# Side-chain swaps in an antibody against a reactive intermediate/imine deaminase

The target is a reactive intermediate/imine deaminase from Vibrionaceae, possibly one domain of the full protein.

Target sequence: MKVDVVFADSAPKAVGCYCHMAVIGNTGYISGQLPLDPISMKIEGETAKEQAIQSLNNLQAILNENGLSKESVAKTVIYLKYISDFSEVNEIYSSFFGSHTPARSCFSVQALPMNALVEIEAIVAI

The binder is an antibody Fv: VH: QITLKESGPTLVKPTQTLTLTCTVSGFSLTDYAVHWIRQPPGKALEWLGVIDWDDGTAYNAAFMSRLTITKDNSKNQVVLTMNNMDPVDTATYYCARLKRRKSDPVYWGQGTLVTVSS VL: DIQMTQSPSSLSASVGDRVTITCKASQDYIYFYAWYQQKPGKAPKLLIYDNDIRETGVPDRFSGSGYGTDFTFTISSLQPEDIATYFCQQRLLSIFTFGQGTKLEIK

Predicted structure:
């Protein structure tokens, strides 16, 4: 079984040794989305809420360019710099997915790349 | 006090290159991005591209093959260059600045109508 | 490919009326919405940004609401000077997309 790699033009460039999504069989593994502005490649937003909006929009860009929808998302992982940001990030997350409820892990980490406050990864059905 | 003003030719022939200059006052090009936006007569506004304070550029995909934005911080000038003009490119061209570095256009030039015809 | 669809394309109302214009985005992102007024021969004027925040100097009869793909612009009591074309605009992934406009006429 072969792993295919996929890139999305409207999401932040994948710089370095990773892709936007890796596909094997009927499953896609979307790289963790930092809250990068896809043009400047800098962190967008000062608060975890603002950064979560950007991370989720970066995820949506990958979904759209691959003909997928939010309902294709089977699992998410939310990485937080501070667990105290969970409530406001969860409000944005819940609004983003609406009635769709992917499996989810959420926890804090010691640090995220580029001093991000949030990073969101997803596993999708193709 | 914050002003932007577009200048350049008002008539261009098909296939020619358009060069427009946006002269700014009341702020520094090392602090704020300048955007180019056009409006064909009677139609919606179209974002063309941006040059930011670090000389980073981004372009609308529909135009990026023939569009270049440059600037000269010391002259307070931003230059739009658009190759291979066509009659469908007839529009009023605006330069604009955002309120903050990341927001929506609030300071607009008066616009300059560029007509592309033989 | 994000398209903004405004409704209605034109509107006629009396002074004092409540006017509502809607805008719909074609793709399901989280957007930052703005509304502009444009009079003939003039550059657009920003009225509302970040969904519901009035720009400095904009009268409080102008308001915005909504998020997601659907948002609404309201003039609570139409004034004679409000004759213009109104545009919605979204900011997403550092790209601006504009609606086609709603021409407002006063009876």
């Amino acid at each position: 079984m072969k792993v295919d790699v996929v890139f999305a033009d409207s999401a932040p460039k994948a710089v370095g040794c990773y892709c936007h999504m890796a596909v094997i069989g009927n499953t896609g593994y979307i790289s963790g989305q930092l809250p990068l502005d896809p043009i400047s490649m800098k962190i967008e937003g000062e608060t975890a809420k603002e950064q979560a909006i950007q991370s989720l929009n970066n995820l949506q860009a990958i979904l759209n360019e691959n003909g997928l929808s939010k309902e294709s998302v089977a699992k998410t992982v939310i990485y937080l710099k501070y667990i105290s940001d969970f409530s406001e990030v969860n409000e944005i997350y819940s609004s983003f997915f609406g009635s769709h409820t992917p499996a989810r892990s959420c926890f804090s980490v010691q640090a995220l790349p580029m001093n991000a406050l949030v990073e969101i990864e997803a596993i999708v059905a193709i | 006090q914050i002003t932007l003003k577009e200048s350049g030719p008002t008539l261009v022939k098909p296939t020619q290159t358009l060069t427009l200059t946006c002269t700014v006052s009341g702020f520094s090009l090392t602090d704020y991005a300048v955007h180019w936006i056009r409006q064909p007569p009677g139609k919606a506004l179209e974002w063309l591209g941006v040059i930011d304070w670090d000389d980073g550029t981004a372009y609308n995909a529909a135009f990026m093959s023939r569009l270049t934005i440059t600037k000269d911080n010391s002259k307070n000038q931003v230059v739009l260059t658009m190759n291979n003009m066509d009659p469908v490119d007839t529009a009023t061209y605006y330069c604009a600045r955002l309120k903050r570095r990341k927001s929506d256009p609030v300071y607009w030039g008066q616009g300059t109508l560029v007509t592309v015809s033989s | 490919d994000i398209q903004m669809t405004q409704s209605p394309s034109s509107l006629s109302a009396s002074v004092g009326d409540r006017v509502t214009i809607t805008c719909k985005a074609s793709q399901d992102y989280i957007y930052f919405y703005a509304w502009y007024q444009q009079k003939p021969g003039k550059a657009p004027k920003l009225l509302i940004y970040d969904n519901d925040i009035r720009e400095t100097g904009v009268p409080d009869r102008f308001s915005g609401s909504g998020y997601g793909t659907d948002f609404t612009f309201t003039i609570s009591s139409l004034q004679p000077e409000d004759i213009a074309t109104y545009f919605c605009q979204q900011r997403l992934l550092s790209i601006f997309t504009f609606g086609q406009g709603t021409k407002l006429e006063i009876k």

The target site combines a loop, from Asp37 to Glu46, with a helical surface that includes nonpolar Ile53, Leu56 and Phe96, polar Gln54, Asn57, Gln60 and Asn64, and charged Lys70. Antibody residues are marked heavy or light and numbered sequentially along each chain. All structures here come from models, and the effects on binding are predicted from them rather than measured.

## Candidate 1: heavy Ser102 with light Asn29, Phe92 and Ile94

The starting design is the first running best. Heavy lysine 102 changes to serine, light tyrosine 29 to asparagine, light leucine 92 to phenylalanine and light serine 94 to isoleucine. The original lysine and serine both engage target Asp37, while the tyrosine and leucine rest against target Asn57.

This candidate ranks worse. It has no reliable modelled pose, and the loss cannot be assigned to one swap.

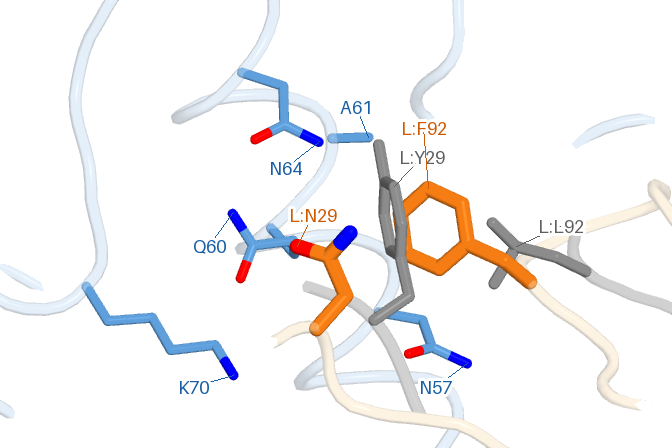
Light tyrosine 29 to asparagine and leucine 92 to phenylalanine near target Asn57 and Asn64, with old side chains gray, new ones orange and target residues blue. In every panel, a dashed line is a polar contact in that particular model; only those that persist from model to model count as bonds in the text.

## Candidate 2: light aspartate 28 to glutamine

Light Asp28, in CDR-L1, lies against target Lys70, forming a salt bridge and a backbone hydrogen bond. Glutamine is longer and neutral.

The swap is predicted to destabilize the complex. The new geometry is uncertain, but losing the charge pair is a likely cause.

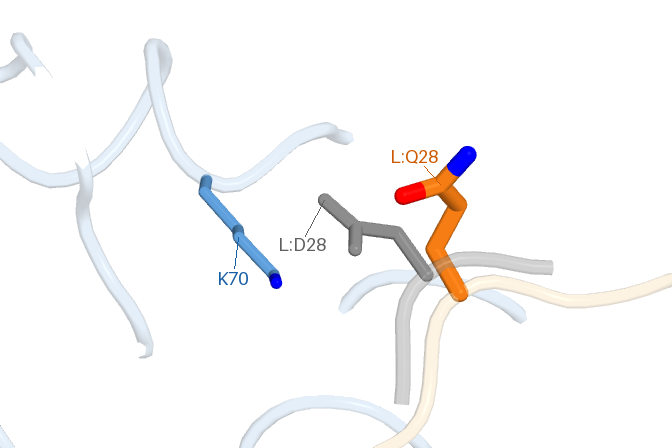
Light aspartate 28 to glutamine beside target Lys70.

## Candidate 3: light aspartate 28 to lysine

The same partner of target Lys70 now takes a positive charge.

The result is a predicted loss, with no dependable pose. Two neighbouring lysines may repel, although removing the acid could be enough, as the glutamine suggests.

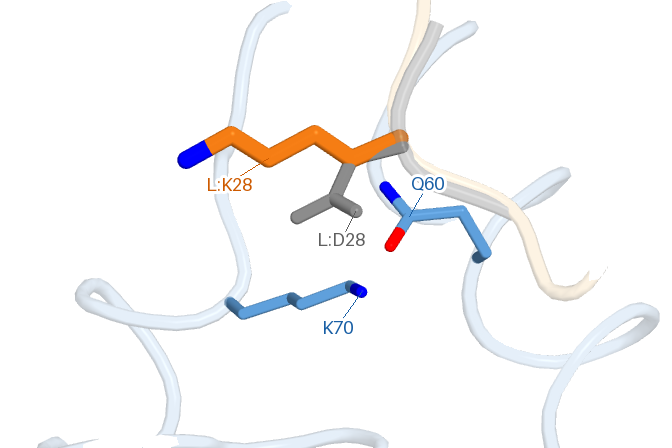
Light aspartate 28 to lysine near target Gln60 and Lys70.

## Candidate 4: light tyrosine 29 to asparagine

Light Tyr29 lies across target Asn57, Gln60 and Ala61 and hydrogen-bonds to Asn64. Here it alone becomes asparagine.

The design ranks worse. Its contacts cannot be placed reliably, but a short amide probably cannot cover the helix as the ring does.

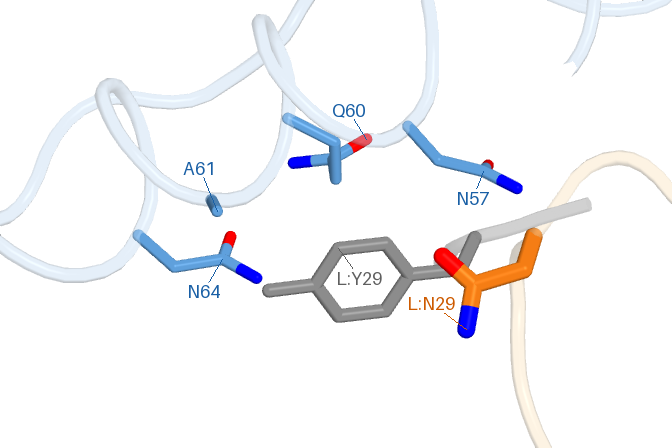
Light tyrosine 29 to asparagine beside target Asn57, Gln60, Ala61 and Asn64.

## Candidate 5: heavy Val58 with light Leu27, Tyr28 and Val29

Heavy alanine 58, which touches target Ile39, changes to valine. Light glutamine 27 goes to leucine, aspartate 28 to tyrosine and tyrosine 29 to valine, replacing the polar partners of target Asn64 and Lys70.

Together the swaps are predicted to destabilize the complex. No clear pose emerges, so blaming the missing polar groups is only an inference.

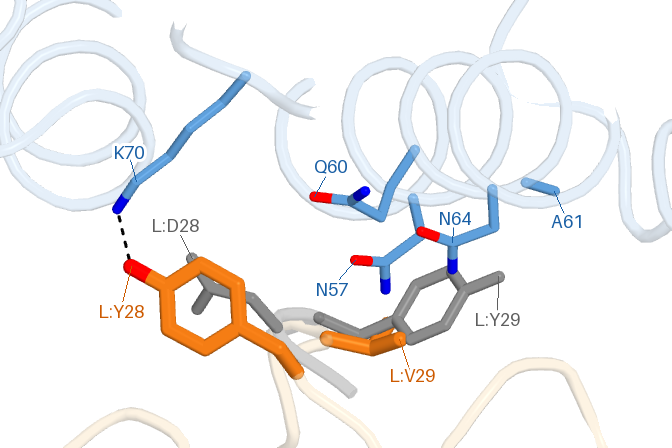
Light tyrosine 29 to valine and aspartate 28 to tyrosine near target Asn64 and Lys70.

## Candidate 6: heavy Glu53 with light Asn28, Leu29 and Leu32

Heavy tryptophan 53, which grazes target Lys42, changes to glutamate. Light aspartate 28 goes to asparagine, and light tyrosine 29 and phenylalanine 32 both go to leucine. These three meet target Lys70, the helix around Gln60, and Ile53, respectively.

The combination ranks worse, and its pose is unresolved. Giving up two light-chain rings and a salt bridge plausibly contributes.

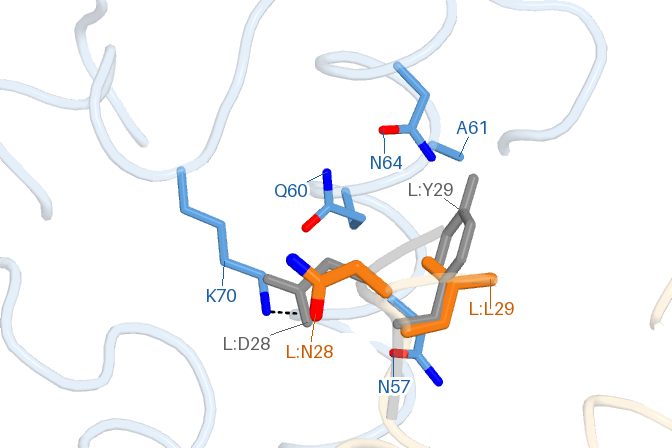
Light tyrosine 29 to leucine and aspartate 28 to asparagine near target Gln60 and Lys70.

## Candidate 7: light leucine 93 to asparagine

Light Leu93, in CDR-L3, rests on target Pro38. Asparagine is similar in size but polar.

This swap brings a large predicted gain and is carried forward in the new running best. Light Asn93 keeps the proline contact and adds a hydrogen bond to target Gln54, although heavy Ala58 eases away from target Ile39. The amide probably satisfies a polar neighbour that leucine cannot.

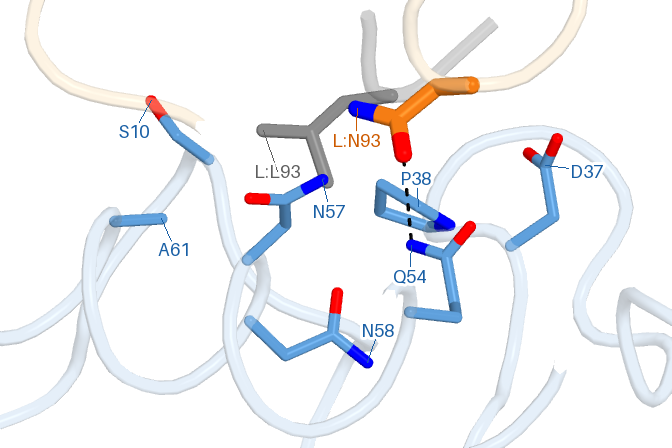
Light leucine 93 to asparagine among target Pro38, Gln54 and Asn57.

## Candidate 8: heavy glycine 56 to isoleucine

Heavy Gly56, in CDR-H2, has no persistent contact with the target. Isoleucine adds a branched nonpolar side chain.

The ranking is essentially unchanged, and the swap is not kept. Heavy Ile56 touches target Ser40, while heavy Ala58 and Lys102 regain contacts with target Ile39 and Asp37. The contacts alone do not explain why no gain follows.

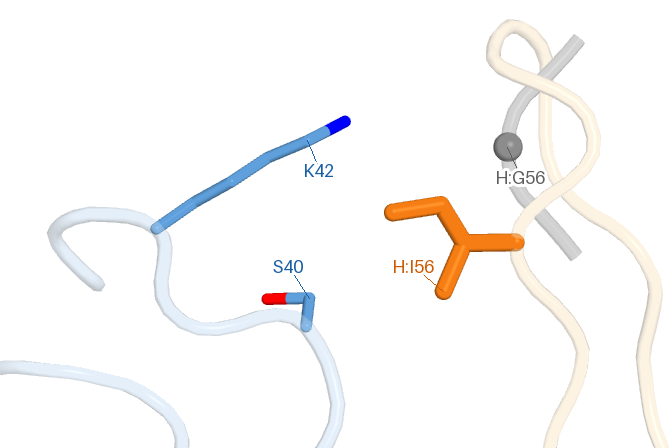
Heavy glycine 56 to isoleucine near target Ser40 and Lys42.

## Candidate 9: heavy Trp52 and Ser54 with light Asn29 and Met30

Heavy aspartate 52 changes to tryptophan and aspartate 54 to serine; both acids pair with target Lys42. Light tyrosine 29 goes to asparagine, and light isoleucine 30, nestled against target Ile53, Leu56 and Phe96, goes to methionine.

The candidate ranks far worse than the running best. It lacks a trustworthy pose, but probably disturbs the loop and helix contacts at once.

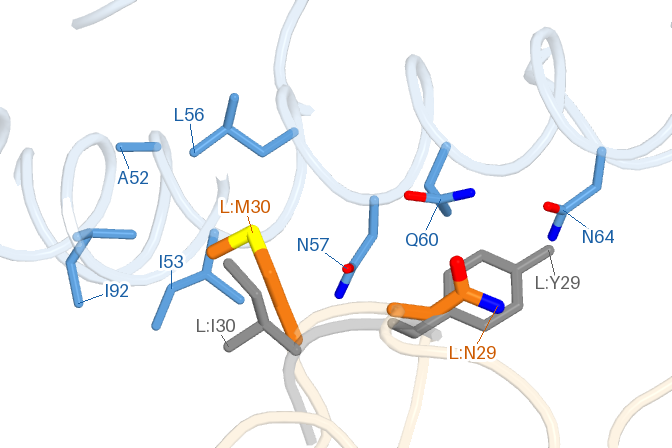
Light isoleucine 30 to methionine and tyrosine 29 to asparagine, laid onto the earlier pose near target Ile53 and Asn57.

## Candidate 10: light tyrosine 29 to aspartate

The ring spanning target Asn57 to Asn64 gives way to a short acid.

A large predicted loss follows, with the pose left uncertain. Aspartate likely covers too little of the helix, and none of the tyrosine's partners offers it a countercharge.

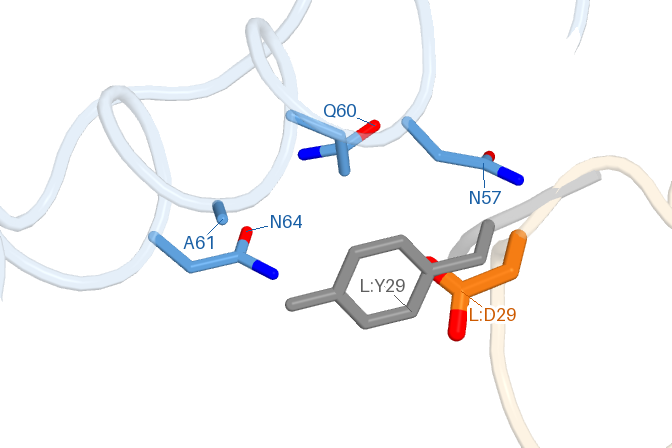
Light tyrosine 29 to aspartate beside target Asn57, Gln60, Ala61 and Asn64.

## Candidate 11: heavy Ile58 with light Leu28, Ser29 and Met30

Heavy alanine 58, now only brushing target Ile39, changes to isoleucine. Light aspartate 28 goes to leucine, tyrosine 29 to serine and isoleucine 30 to methionine, altering the stretch that reaches from target Lys70 to Ile53.

These swaps are predicted to destabilize the complex greatly. No firm pose is available, though lost charge pairing and ring contact would fit the single swaps.

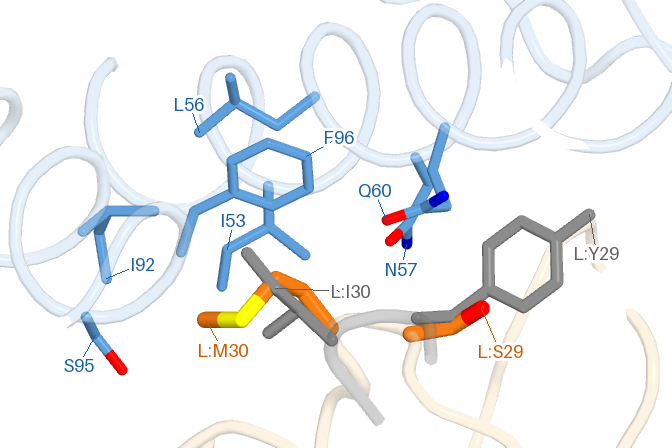
Light isoleucine 30 to methionine and tyrosine 29 to serine near target Ile53, Gln60 and Phe96.

## Candidate 12: light tyrosine 29 to tryptophan

Tryptophan offers the target helix a larger ring system in place of the tyrosine that hydrogen-bonds to target Asn64.

It ranks far worse. Light Trp29 still covers target Asn57, Gln60 and Ala61, but the bond to Asn64 disappears, as do hydrogen bonds from light Gln27 and Asp28. Elsewhere, heavy Arg100 pairs with target Glu46, and light Phe32 and Asp50 approach target Glu50. Aromatic character alone seems insufficient; tyrosine's size and hydroxyl may both matter.

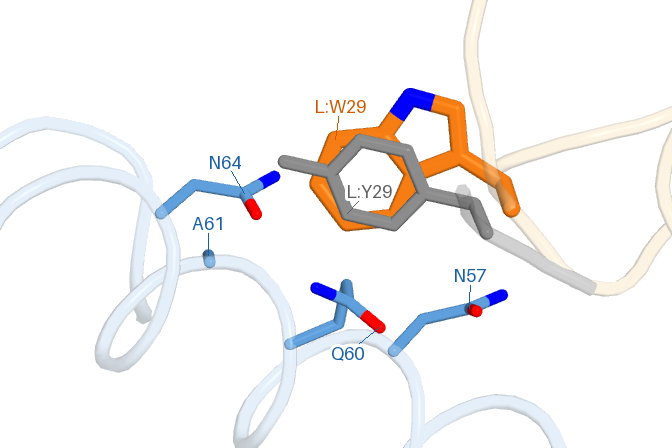
Light tyrosine 29 to tryptophan beside target Asn57, Gln60, Ala61 and Asn64.

## Candidate 13: heavy Glu52 and Val58 with light Ser28 and Ala29

Heavy aspartate 52 changes to glutamate and alanine 58 to valine, beside target Lys42 and Ile39. Light aspartate 28 goes to serine and tyrosine 29 to alanine, shortening the partners of target Lys70 and Asn64.

The predicted loss is large. Without a settled pose the cause is uncertain, but the two trimmed light residues are plausible contributors.

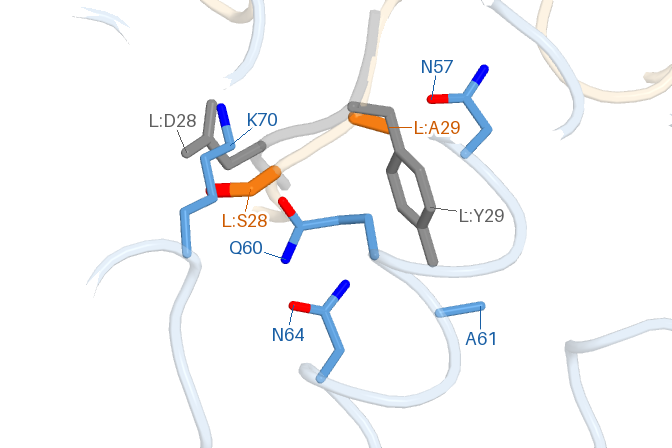
Light tyrosine 29 to alanine and aspartate 28 to serine near target Asn64 and Lys70.

## Candidate 14: heavy Gln54 with light Glu30, Trp32 and His92

Heavy aspartate 54, paired with target Lys42, changes to glutamine. Light isoleucine 30 goes to glutamate and phenylalanine 32 to tryptophan, both at target Ile53. Light leucine 92, against target Asn57, goes to histidine.

This set ranks far worse and yields no reliable pose. A charge facing the nonpolar patch may be costly, although that swap is never tested alone.

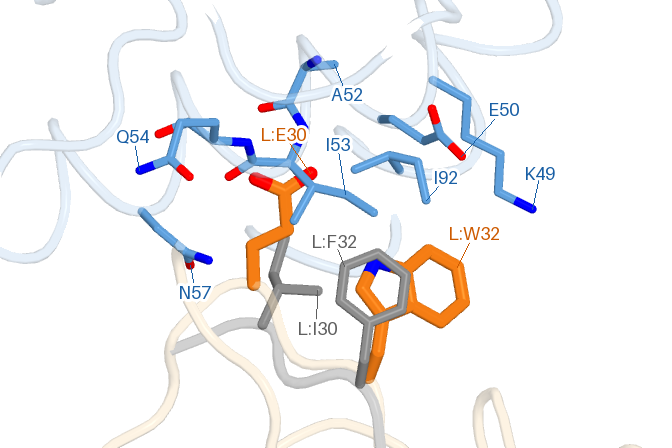
Light isoleucine 30 to glutamate and phenylalanine 32 to tryptophan, laid onto the earlier pose near target Glu50, Ile53 and Ile92.

## Candidate 15: light Leu30, Leu54, Leu95 and Tyr96

Light isoleucine 30, arginine 54 and isoleucine 95 all change to leucine, and light phenylalanine 96 to tyrosine. Light Ile30 occupies the nonpolar patch and light Ile95 touches target Ile39; the other two make no lasting target contact.

The combination is predicted to stabilize the complex and becomes the running best. Light Leu30 and Leu95 keep their predecessors' partners, and the other two remain out of contact. Heavy Arg101 now meets target Glu46, and light Phe32 meets target Glu50. However, light Asp50 nears the like-charged Glu50, and light Gln27 and Asp28 each lose a hydrogen bond. These mixed changes do not clearly explain the gain, and no single swap can be credited.

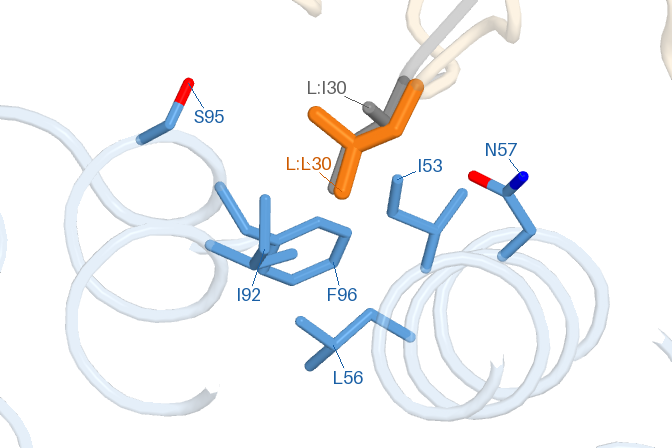
Light isoleucine 30 to leucine among target Ile53, Leu56, Asn57 and Phe96.

## What the target wants from a binder

Candidate 15 is the best overall and ranks far better than the start. It carries light Leu30, Leu54, Asn93, Leu95 and Tyr96, and its interface is modelled with confidence.

Final sequence: VH: QITLKESGPTLVKPTQTLTLTCTVSGFSLTDYAVHWIRQPPGKALEWLGVIDWDDGTAYNAAFMSRLTITKDNSKNQVVLTMNNMDPVDTATYYCARLKRRKSDPVYWGQGTLVTVSS VL: DIQMTQSPSSLSASVGDRVTITCKASQDYLYFYAWYQQKPGKAPKLLIYDNDILETGVPDRFSGSGYGTDFTFTISSLQPEDIATYFCQQRLNSLYTFGQGTKLEIK

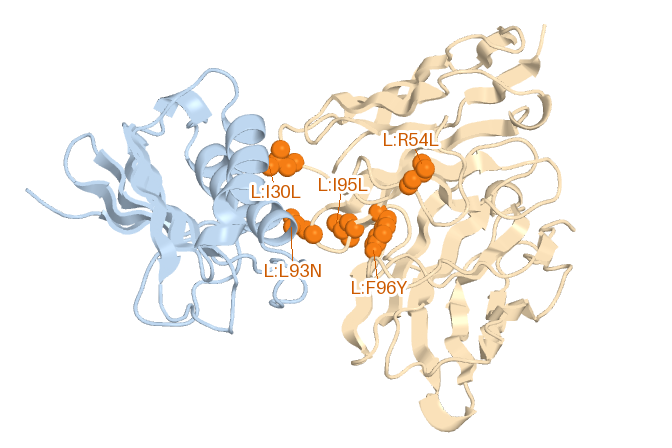
The final complex, with the target pale blue, the binder pale orange and side chains that differ from the start as orange spheres.

Single swaps give the firmest lessons. The predictions favor an acid at light 28 for target Lys70, tyrosine at light 29 to cover the helix and reach target Asn64, and a small amide at light 93 for target Gln54.

With less direct support, they favor a branched nonpolar residue at light 30 against target Ile53, Leu56 and Phe96, and acids at heavy 52 and 54 around target Lys42. The final model also places light Phe32 and framework Tyr67 on target Ile53, pairs light Arg91 with target Glu44, and bonds light Ser94 to target Asp37.

The predictions disfavor neutralizing or reversing the charge at light 28, and shrinking or enlarging light Tyr29. Extra contacts, such as those seen with heavy Ile56, do not by themselves ensure better predicted binding.